The target is the bacterial divalent-cation tolerance protein CutA.

Target sequence: MLVVLCTCPPDQANRIAKVLVEQRVAACVNVTPSVQSIYRWQNELQKEEEALLLIKTSEAVWPALEKTLQQLHPYEVPEIIALPVARAATSYQRWVEENLCTD

Starting nanobody, numbered sequentially along the chain like the target: QVKLEESGGGSVQTGGSLRLTCAASGRTDSIKGMGWFRQAPGKEREFVSGIFLKNGYTGYADSVKGRFTISRDNAKNTVDLQMNSLKPEDTAIYYCAATTRPKAGFSVSNIDYWGQGTQVTVSS

Computed backbone of the complex, before any changes:
């Protein structure tokens, strides 16, 4: 099981989340509506408000998720980071697997 | 460099419509997003609408959703803002904006190029 972190413009978050779940490349997406992103651009610090998506998926579905997310995401270089889940409650892990595309 | 030129501003009564056009010229291959901001007297410049050039997805400020539509003509390097159901609160200078940043949304700090601005006035 994977948790995928993805940031996006706040007004894009619900659209992206809905499509990922509808296409069964994610079982669930949590939307954190406001995070502050601090980064360097042209040697100056920037501060930007973004939304954070917490995407639950599987190793098997990851290639389809990444492809779909790249197509949906408005940025050329979107932040898409997958973290392995060390442990999950058995019933939750089963529910996640049941709600993903089974190709 | 990139140059942005707005057109289509003017005066209209409440409930009316206006269409703004922004034409980009110069190093337009560097543009990753184009959009519109506005500034009312005594207010900060605020986001209105934007379009991401990678895949054409659009964003809107909550205050304009359902009334404004942004569109892009790839062949002409233009972006239009169709403004319907205009209200006195929409009165502002409207600025075309462009970002060259491959990983950024539409905030004032992310905009690398600004147009000169065009006045939109909505009377009661």
């Amino acid at each position: 099981m994977l948790v995928v972190l993805c940031t996006c413009p706040p007004d894009q978050a619900n659209r992206i989340a809905k499509v990922l779940v509808e296409q069964r490349v994610a079982a669930c997406v949590n939307v954190t509506p406001s995070v502050q992103s601090i980064y360097r651009w042209q040697n100056e610090l920037q501060k930007e408000e973004e939304a954070l998506l917490l995407i639950k998926t599987s190793e098997a579905v990851w290639p389809a998720l990444e492809k779909t997310l790249q197509q949906l995401h408005p940025y050329e270089v979107p932040e898409i980071i997958a973290l392995p889940v060390a442990r999950a409650a058995t019933s939750y892990q089963r529910w996640v697997e049941e709600n993903l595309c089974t190709d | 460099q990139v140059k942005l030129e707005e057109s289509g501003g003017g005066s209209v009564q409440t409930g009316g419509s206006l269409r703004l056009t922004c034409a980009a010229s110069g190093r337009t291959d560097s543009i990753k997003g184009m959009g519109w901001f506005r500034q009312a007297p005594g207010k900060e410049r605020e986001f209105v609408s934007g379009i991401f050039l990678k895949n054409g997805y659009t964003g809107y400020a909550d205050s304009v959703k359902g009334r404004f539509t942004i569109s892009r003509d790839n062949a002409k390097n233009t972006v239009d803002l169709q403004m319907n159901s205009l209200k006195p609160e929409d009165t502002a200078i409207y600025y075309c904006a462009a970002t060259t940043r491959p990983k950024a949304g539409f905030s004032v700090s992310n905009i690398d190029y600004w147009g000169q601005g065009t006045q939109v006035t909505v009377s009661s």

All structures and binding effects here are computed estimates, untested by experiment.

Does N55->H, in the binder's CDR2, damage binding to the target?

Result: It does; predicted binding suffers. N55 hydrogen-bonds to the backbone of target Q71 and H73, whereas the histidine candidate has no reliable pose. A ring may fit poorly so close to the target's backbone. The starting design remains the template.

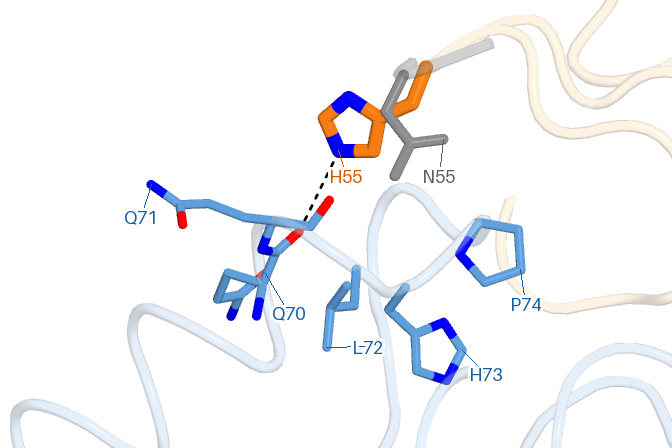
N55->H beside target Q71, L72 and H73, with the old side chain gray, the new one orange and target residues blue. Throughout, dashed lines are the polar contacts of just the one model drawn; the text counts only contacts that most of the models share.

Does F52->L, also in CDR2, undermine what the template already does well?

Result: Yes, binding is predicted to weaken. F52 rests against target P9, P74 and Y75, and with leucine the complex cannot be modeled confidently. Leucine is still hydrophobic but lacks the flat aromatic face that prolines often favor. F52 stays.

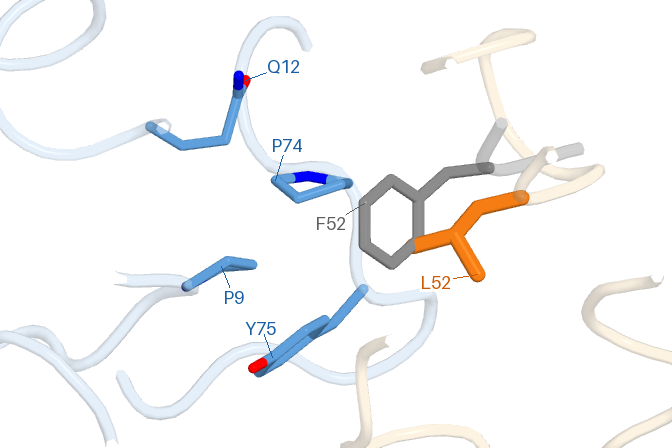
F52->L with target P9, P74 and Y75.

What's the verdict on S107->D in CDR3?

Result: Neutral, with predicted binding about unchanged. S107 only grazes target E48, and aspartate makes no lasting contact, so the added charge probably sits too far out to matter. The mutation is not kept.

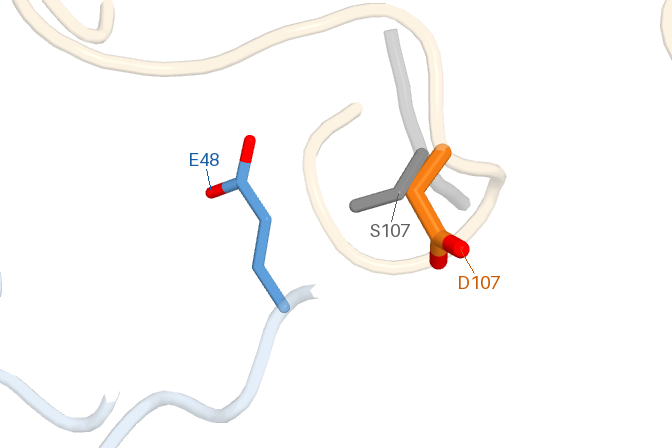
S107->D near target E48.

Would G105->K, in CDR3, tighten or loosen the grip on the target?

Result: Tighten it, by prediction. Glycine's backbone hydrogen bonds to target E48 and Y75 give way to a lysine lying against target P9 and E48. Binder R101 gains a salt bridge to target E48, while binder P102 loses its backbone bonds to target E76 and V77. A long, positive side chain plausibly suits this acidic surface. This becomes the template.

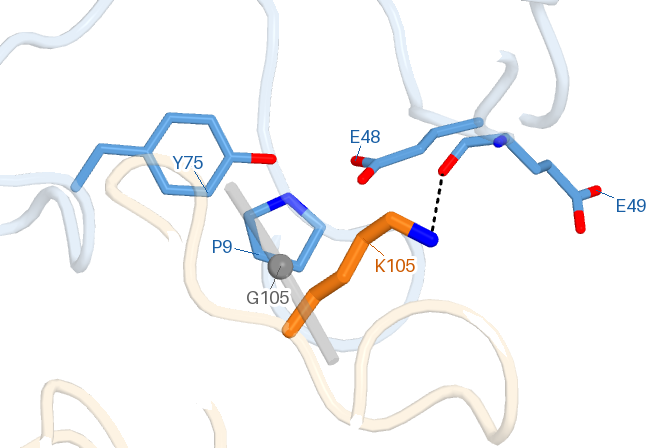
G105->K with target P9, E48, E49 and Y75.

Does F52->R harm binding?

Result: It does; predicted binding suffers badly. In this template F52 sits against target P9, Q12 and P74, and the arginine candidate finds no dependable pose. A flexible, charged side chain is probably a poor substitute for a ring between prolines. F52 is retained.

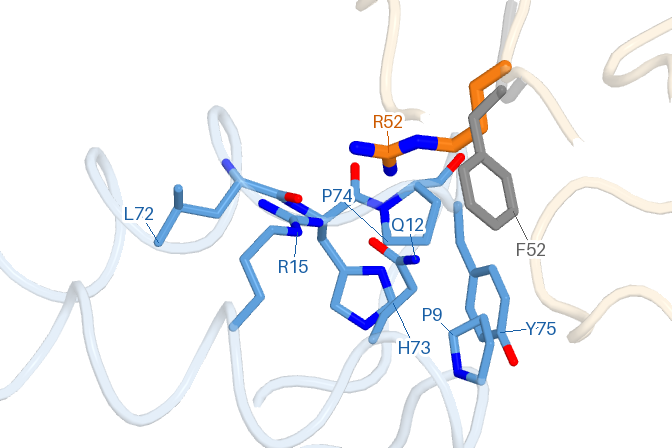
F52->R, laid onto the earlier design's pose, with target P9, Q12 and P74.

Do T58->I, R101->S and K103->R together undercut the template?

Result: Yes, predicted binding is weaker. In CDR2, T58 only brushes target Q12. In CDR3, R101 engages target W41, Q46 and E48, while K103 lies against target Y39 and Y75 and forms a salt bridge with target E50. Serine lacks arginine's reach and charge, but the new pose is uncertain and no one mutation can be blamed. All are dropped.

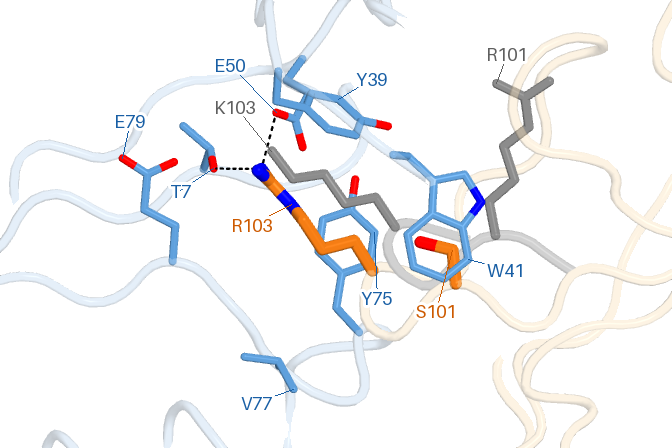
K103->R and R101->S with target Y39, W41, E50 and Y75.

How does F52->Y fare?

Result: Favorably: modeled binding improves. Tyrosine keeps phenylalanine's contacts with target P9, Q12 and P74, and also touches and hydrogen-bonds to target D11. Binder F47 meets that aspartate too, although binder N110 loses its bond to target E48. The likely advantage is a hydroxyl added without sacrificing the ring. Y52 joins the template.

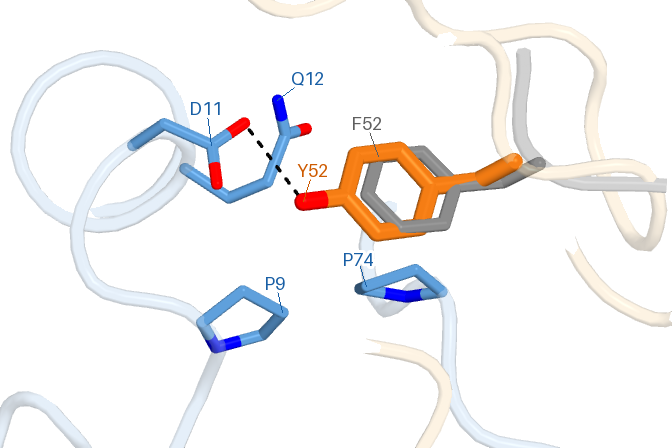
F52->Y with target P9, D11, Q12 and P74.

Would A104->P, in CDR3, strengthen or weaken the hold?

Result: Strengthen it, in the model. Alanine hardly reaches target P9 and Y75, whereas proline nestles against Y75. Binder K105 trades packing on that tyrosine for a hydrogen bond, and binder N110 regains its bond to target E48. Proline may also stiffen the loop in a useful shape. It is carried forward.

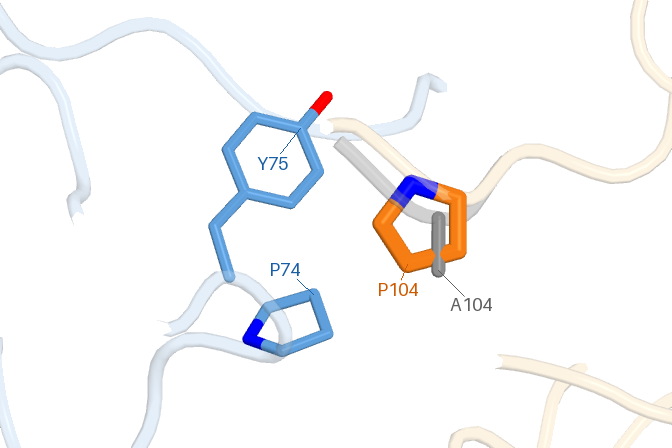
A104->P with target P74 and Y75.

Does N110->Y, in CDR3, impair binding?

Result: It does; the predicted loss is large. Asparagine hydrogen-bonds to target E48, while tyrosine leans on it and bonds to the backbone of target K47 and E48. Binder R101 loses its salt bridge to target E48, and binder K105 leaves target P9 and E50. The bulky ring seems to disrupt its neighbors. N110 stays.

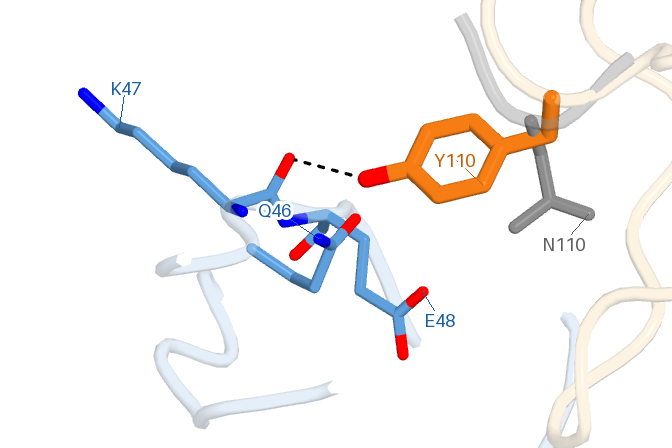
N110->Y with target Q46, K47 and E48.

Does I111->F, in CDR3, erode the template's performance?

Result: No, it keeps pace in the prediction. Neither side chain holds a contact with the target. Elsewhere, binder F106 gains contact with target D11 and binder T58 loses a backbone bond to target Q12, with no clear net effect. The template is unchanged.

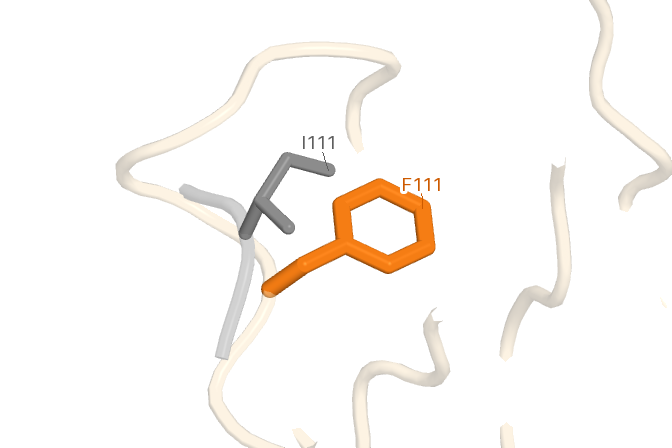
I111->F, with no target residue close enough to be drawn.

What's the verdict on Y57->G in CDR2?

Result: Neutral; computed binding is about the same. Tyrosine covers target R15 and L72, while glycine scarcely reaches target Q12, and binder N55 loses its bond to the backbone of target H73. The ring's contacts apparently contribute little. The template keeps Y57.

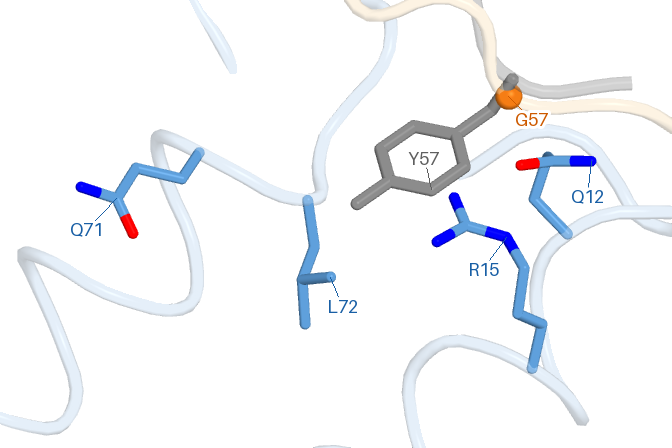
Y57->G with target Q12, R15 and L72.

Would N55->I, R101->K and I111->F together tighten or loosen the grip?

Result: Tighten it, the model predicts. I55 replaces asparagine's backbone hydrogen bonds with packing against target L72, H73 and P74, where a branched hydrophobic side chain may fit better than histidine's ring. K101 preserves arginine's contacts with target W41, Q46 and E48, and F111 makes no steady contact. Binder K105 shifts from target P9 to P10 and bonds to the backbone of target E49. I111->F was neutral alone, but neither other mutation is isolated. All three enter the template.

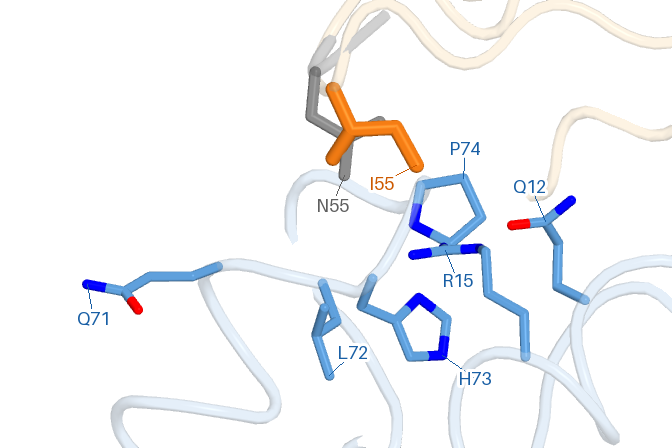
N55->I with target L72, H73 and P74.

Does V108->I, in CDR3, damage binding?

Result: It doesn't; predicted binding is stable. Neither valine nor the slightly larger isoleucine steadily touches the target, which probably explains the tolerance. V108 remains.

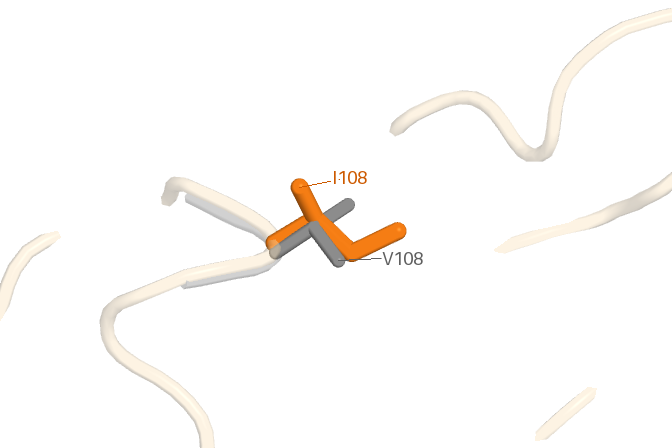
V108->I, with no target residue near enough to be drawn.

Does N110->F undermine the template?

Result: Yes, predicted binding falls sharply. Phenylalanine presses on target E48 but cannot replace asparagine's hydrogen bond. Binder K101 loses its salt bridge to that glutamate, and binder K105 leaves target P10. Both aromatics tried here cost position 101 its bridge, suggesting that bulk is the problem. The mutation is discarded.

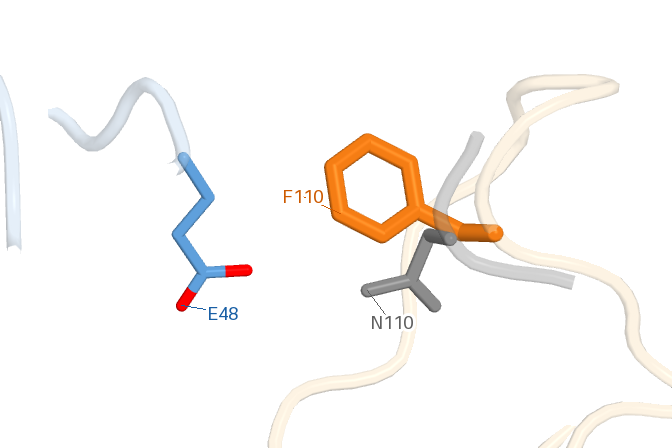
N110->F beside target E48.

What's the verdict on combining K32->R, I55->F and K103->F?

Result: Very unfavorable, with much weaker predicted binding. K32, in CDR1, only skims target E76; I55 fits against target L72, H73 and P74; and K103 pairs with target E50. No trustworthy pose emerges for the candidate. Losing the charge at 103 or placing a ring at 55 could each hurt, but their effects cannot be separated. None is kept.

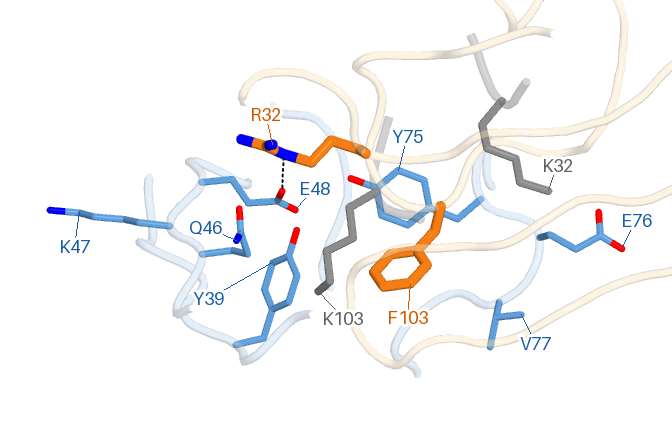
K103->F and K32->R with target Y39, Y75 and E76.

Would G33->A, L53->F and D112->N together firm up or loosen the grip?

Result: Firm it up, by prediction. Position 33 in CDR1 and position 53 in CDR2 have no steady target contact before or after, and position 112 in CDR3 just grazes target W41 either way. The contacts do not explain the gain. Better loop support or less negative charge near an acidic target is possible, though no mutation can be singled out. This becomes the template.

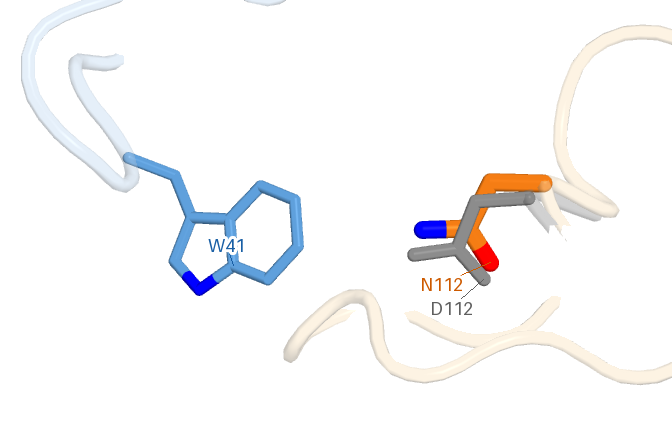
D112->N near target W41.

Does K103->L hurt binding?

Result: It does; modeled binding suffers greatly. Lysine runs along target Y39 and Y75 and ends in a salt bridge with target E50, while the leucine candidate cannot be placed with confidence. Leucine offers hydrocarbon without the reach or charge. Since the candidate containing R103 also fell behind, lysine's shape may matter as well. K103 stays.

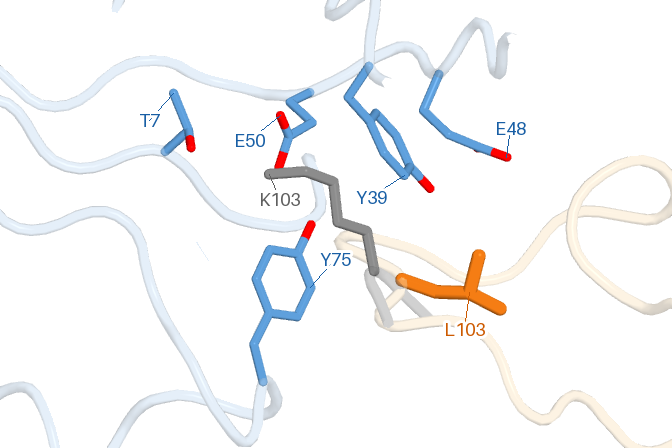
K103->L, laid onto the earlier design's pose, with target Y39, E50 and Y75.

Do Y52->N, K101->N and K105->R together set the template back?

Result: Yes, severely, according to the prediction. N52 keeps target P74 and bonds to its backbone, but gives up target P9, D11 and Q12. N101 still touches target W41, yet exchanges its links to target Q46 and E48 for a hydrogen bond to target Y39. R105 preserves lysine's bonds to target E48 and E49. Binder P102 regains backbone bonds to target E76 and V77, while binder K54 loses its packing on target P74, Y75 and E76. The shortened side chains are plausible causes, though neither is tested alone. The template stands.

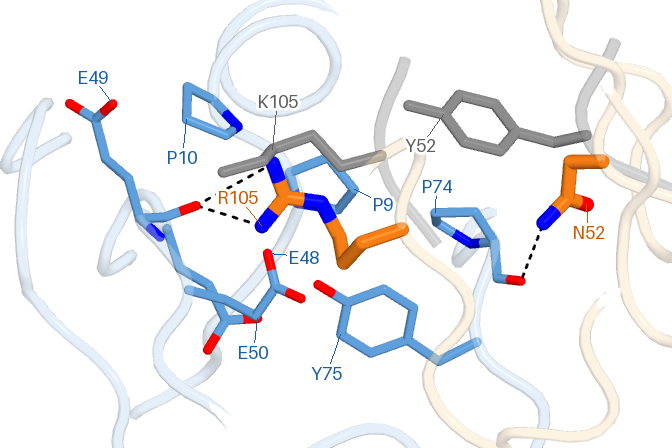
K105->R and Y52->N with target P9, E48, E49 and P74.

What's the verdict on Y57->F?

Result: Neutral, with little predicted change. Both rings rest on target Q12 and R15, so the hydroxyl seems dispensable, consistent with the earlier tolerance of glycine. Y57 is retained.

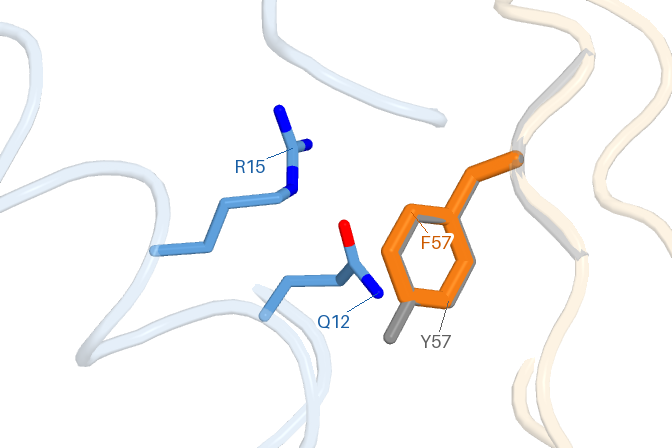
Y57->F with target Q12 and R15.

The best design overall carries G33->A, F52->Y, L53->F, N55->I, R101->K, A104->P, G105->K, I111->F and D112->N. Its modeled interface is confident, and it is predicted to bind far better than the starting nanobody.

Final sequence: QVKLEESGGGSVQTGGSLRLTCAASGRTDSIKAMGWFRQAPGKEREFVSGIYFKIGYTGYADSVKGRFTISRDNAKNTVDLQMNSLKPEDTAIYYCAATTKPKPKFSVSNFNYWGQGTQVTVSS

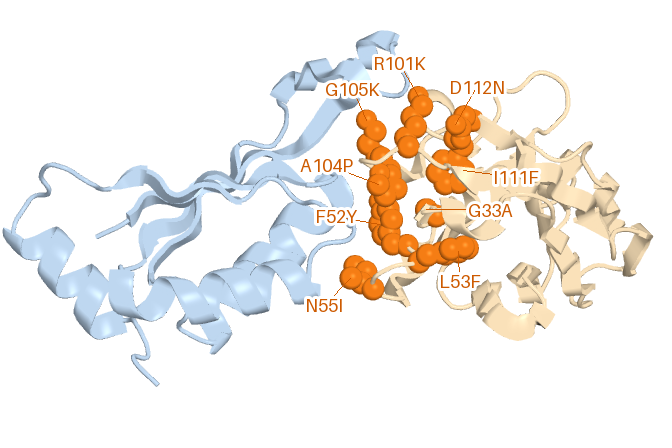
The whole final complex, with the target pale blue, the binder pale orange and side chains that differ from the start shown as orange spheres.

The predictions favor a binder that holds two neighboring patches of CutA. On the patch formed by target P9, D11, Q12 and residues 70 to 76, they favor an aromatic ring at binder position 52, preferably tyrosine, which also bonds to target D11. Isoleucine at 55 fits beside it, though it was only introduced with other mutations. Binder K54 hydrogen-bonds to the backbone of target Q70, H73 and Y75, but was never varied.

On the strands bearing target Y39, W41, E48 and E50, the predictions favor long, positive side chains: lysine or arginine at binder position 101, and lysine at 103 and 105. Proline at 104 suits target Y75, and a small, polar asparagine at 110 suits target E48.

They argue against nonaromatic residues at binder position 52, rings at 55 or 110, and replacing the lysine at 103. Positions 57, 107, 108 and 111 tolerate the substitutions tried, with little predicted gain from any of them alone.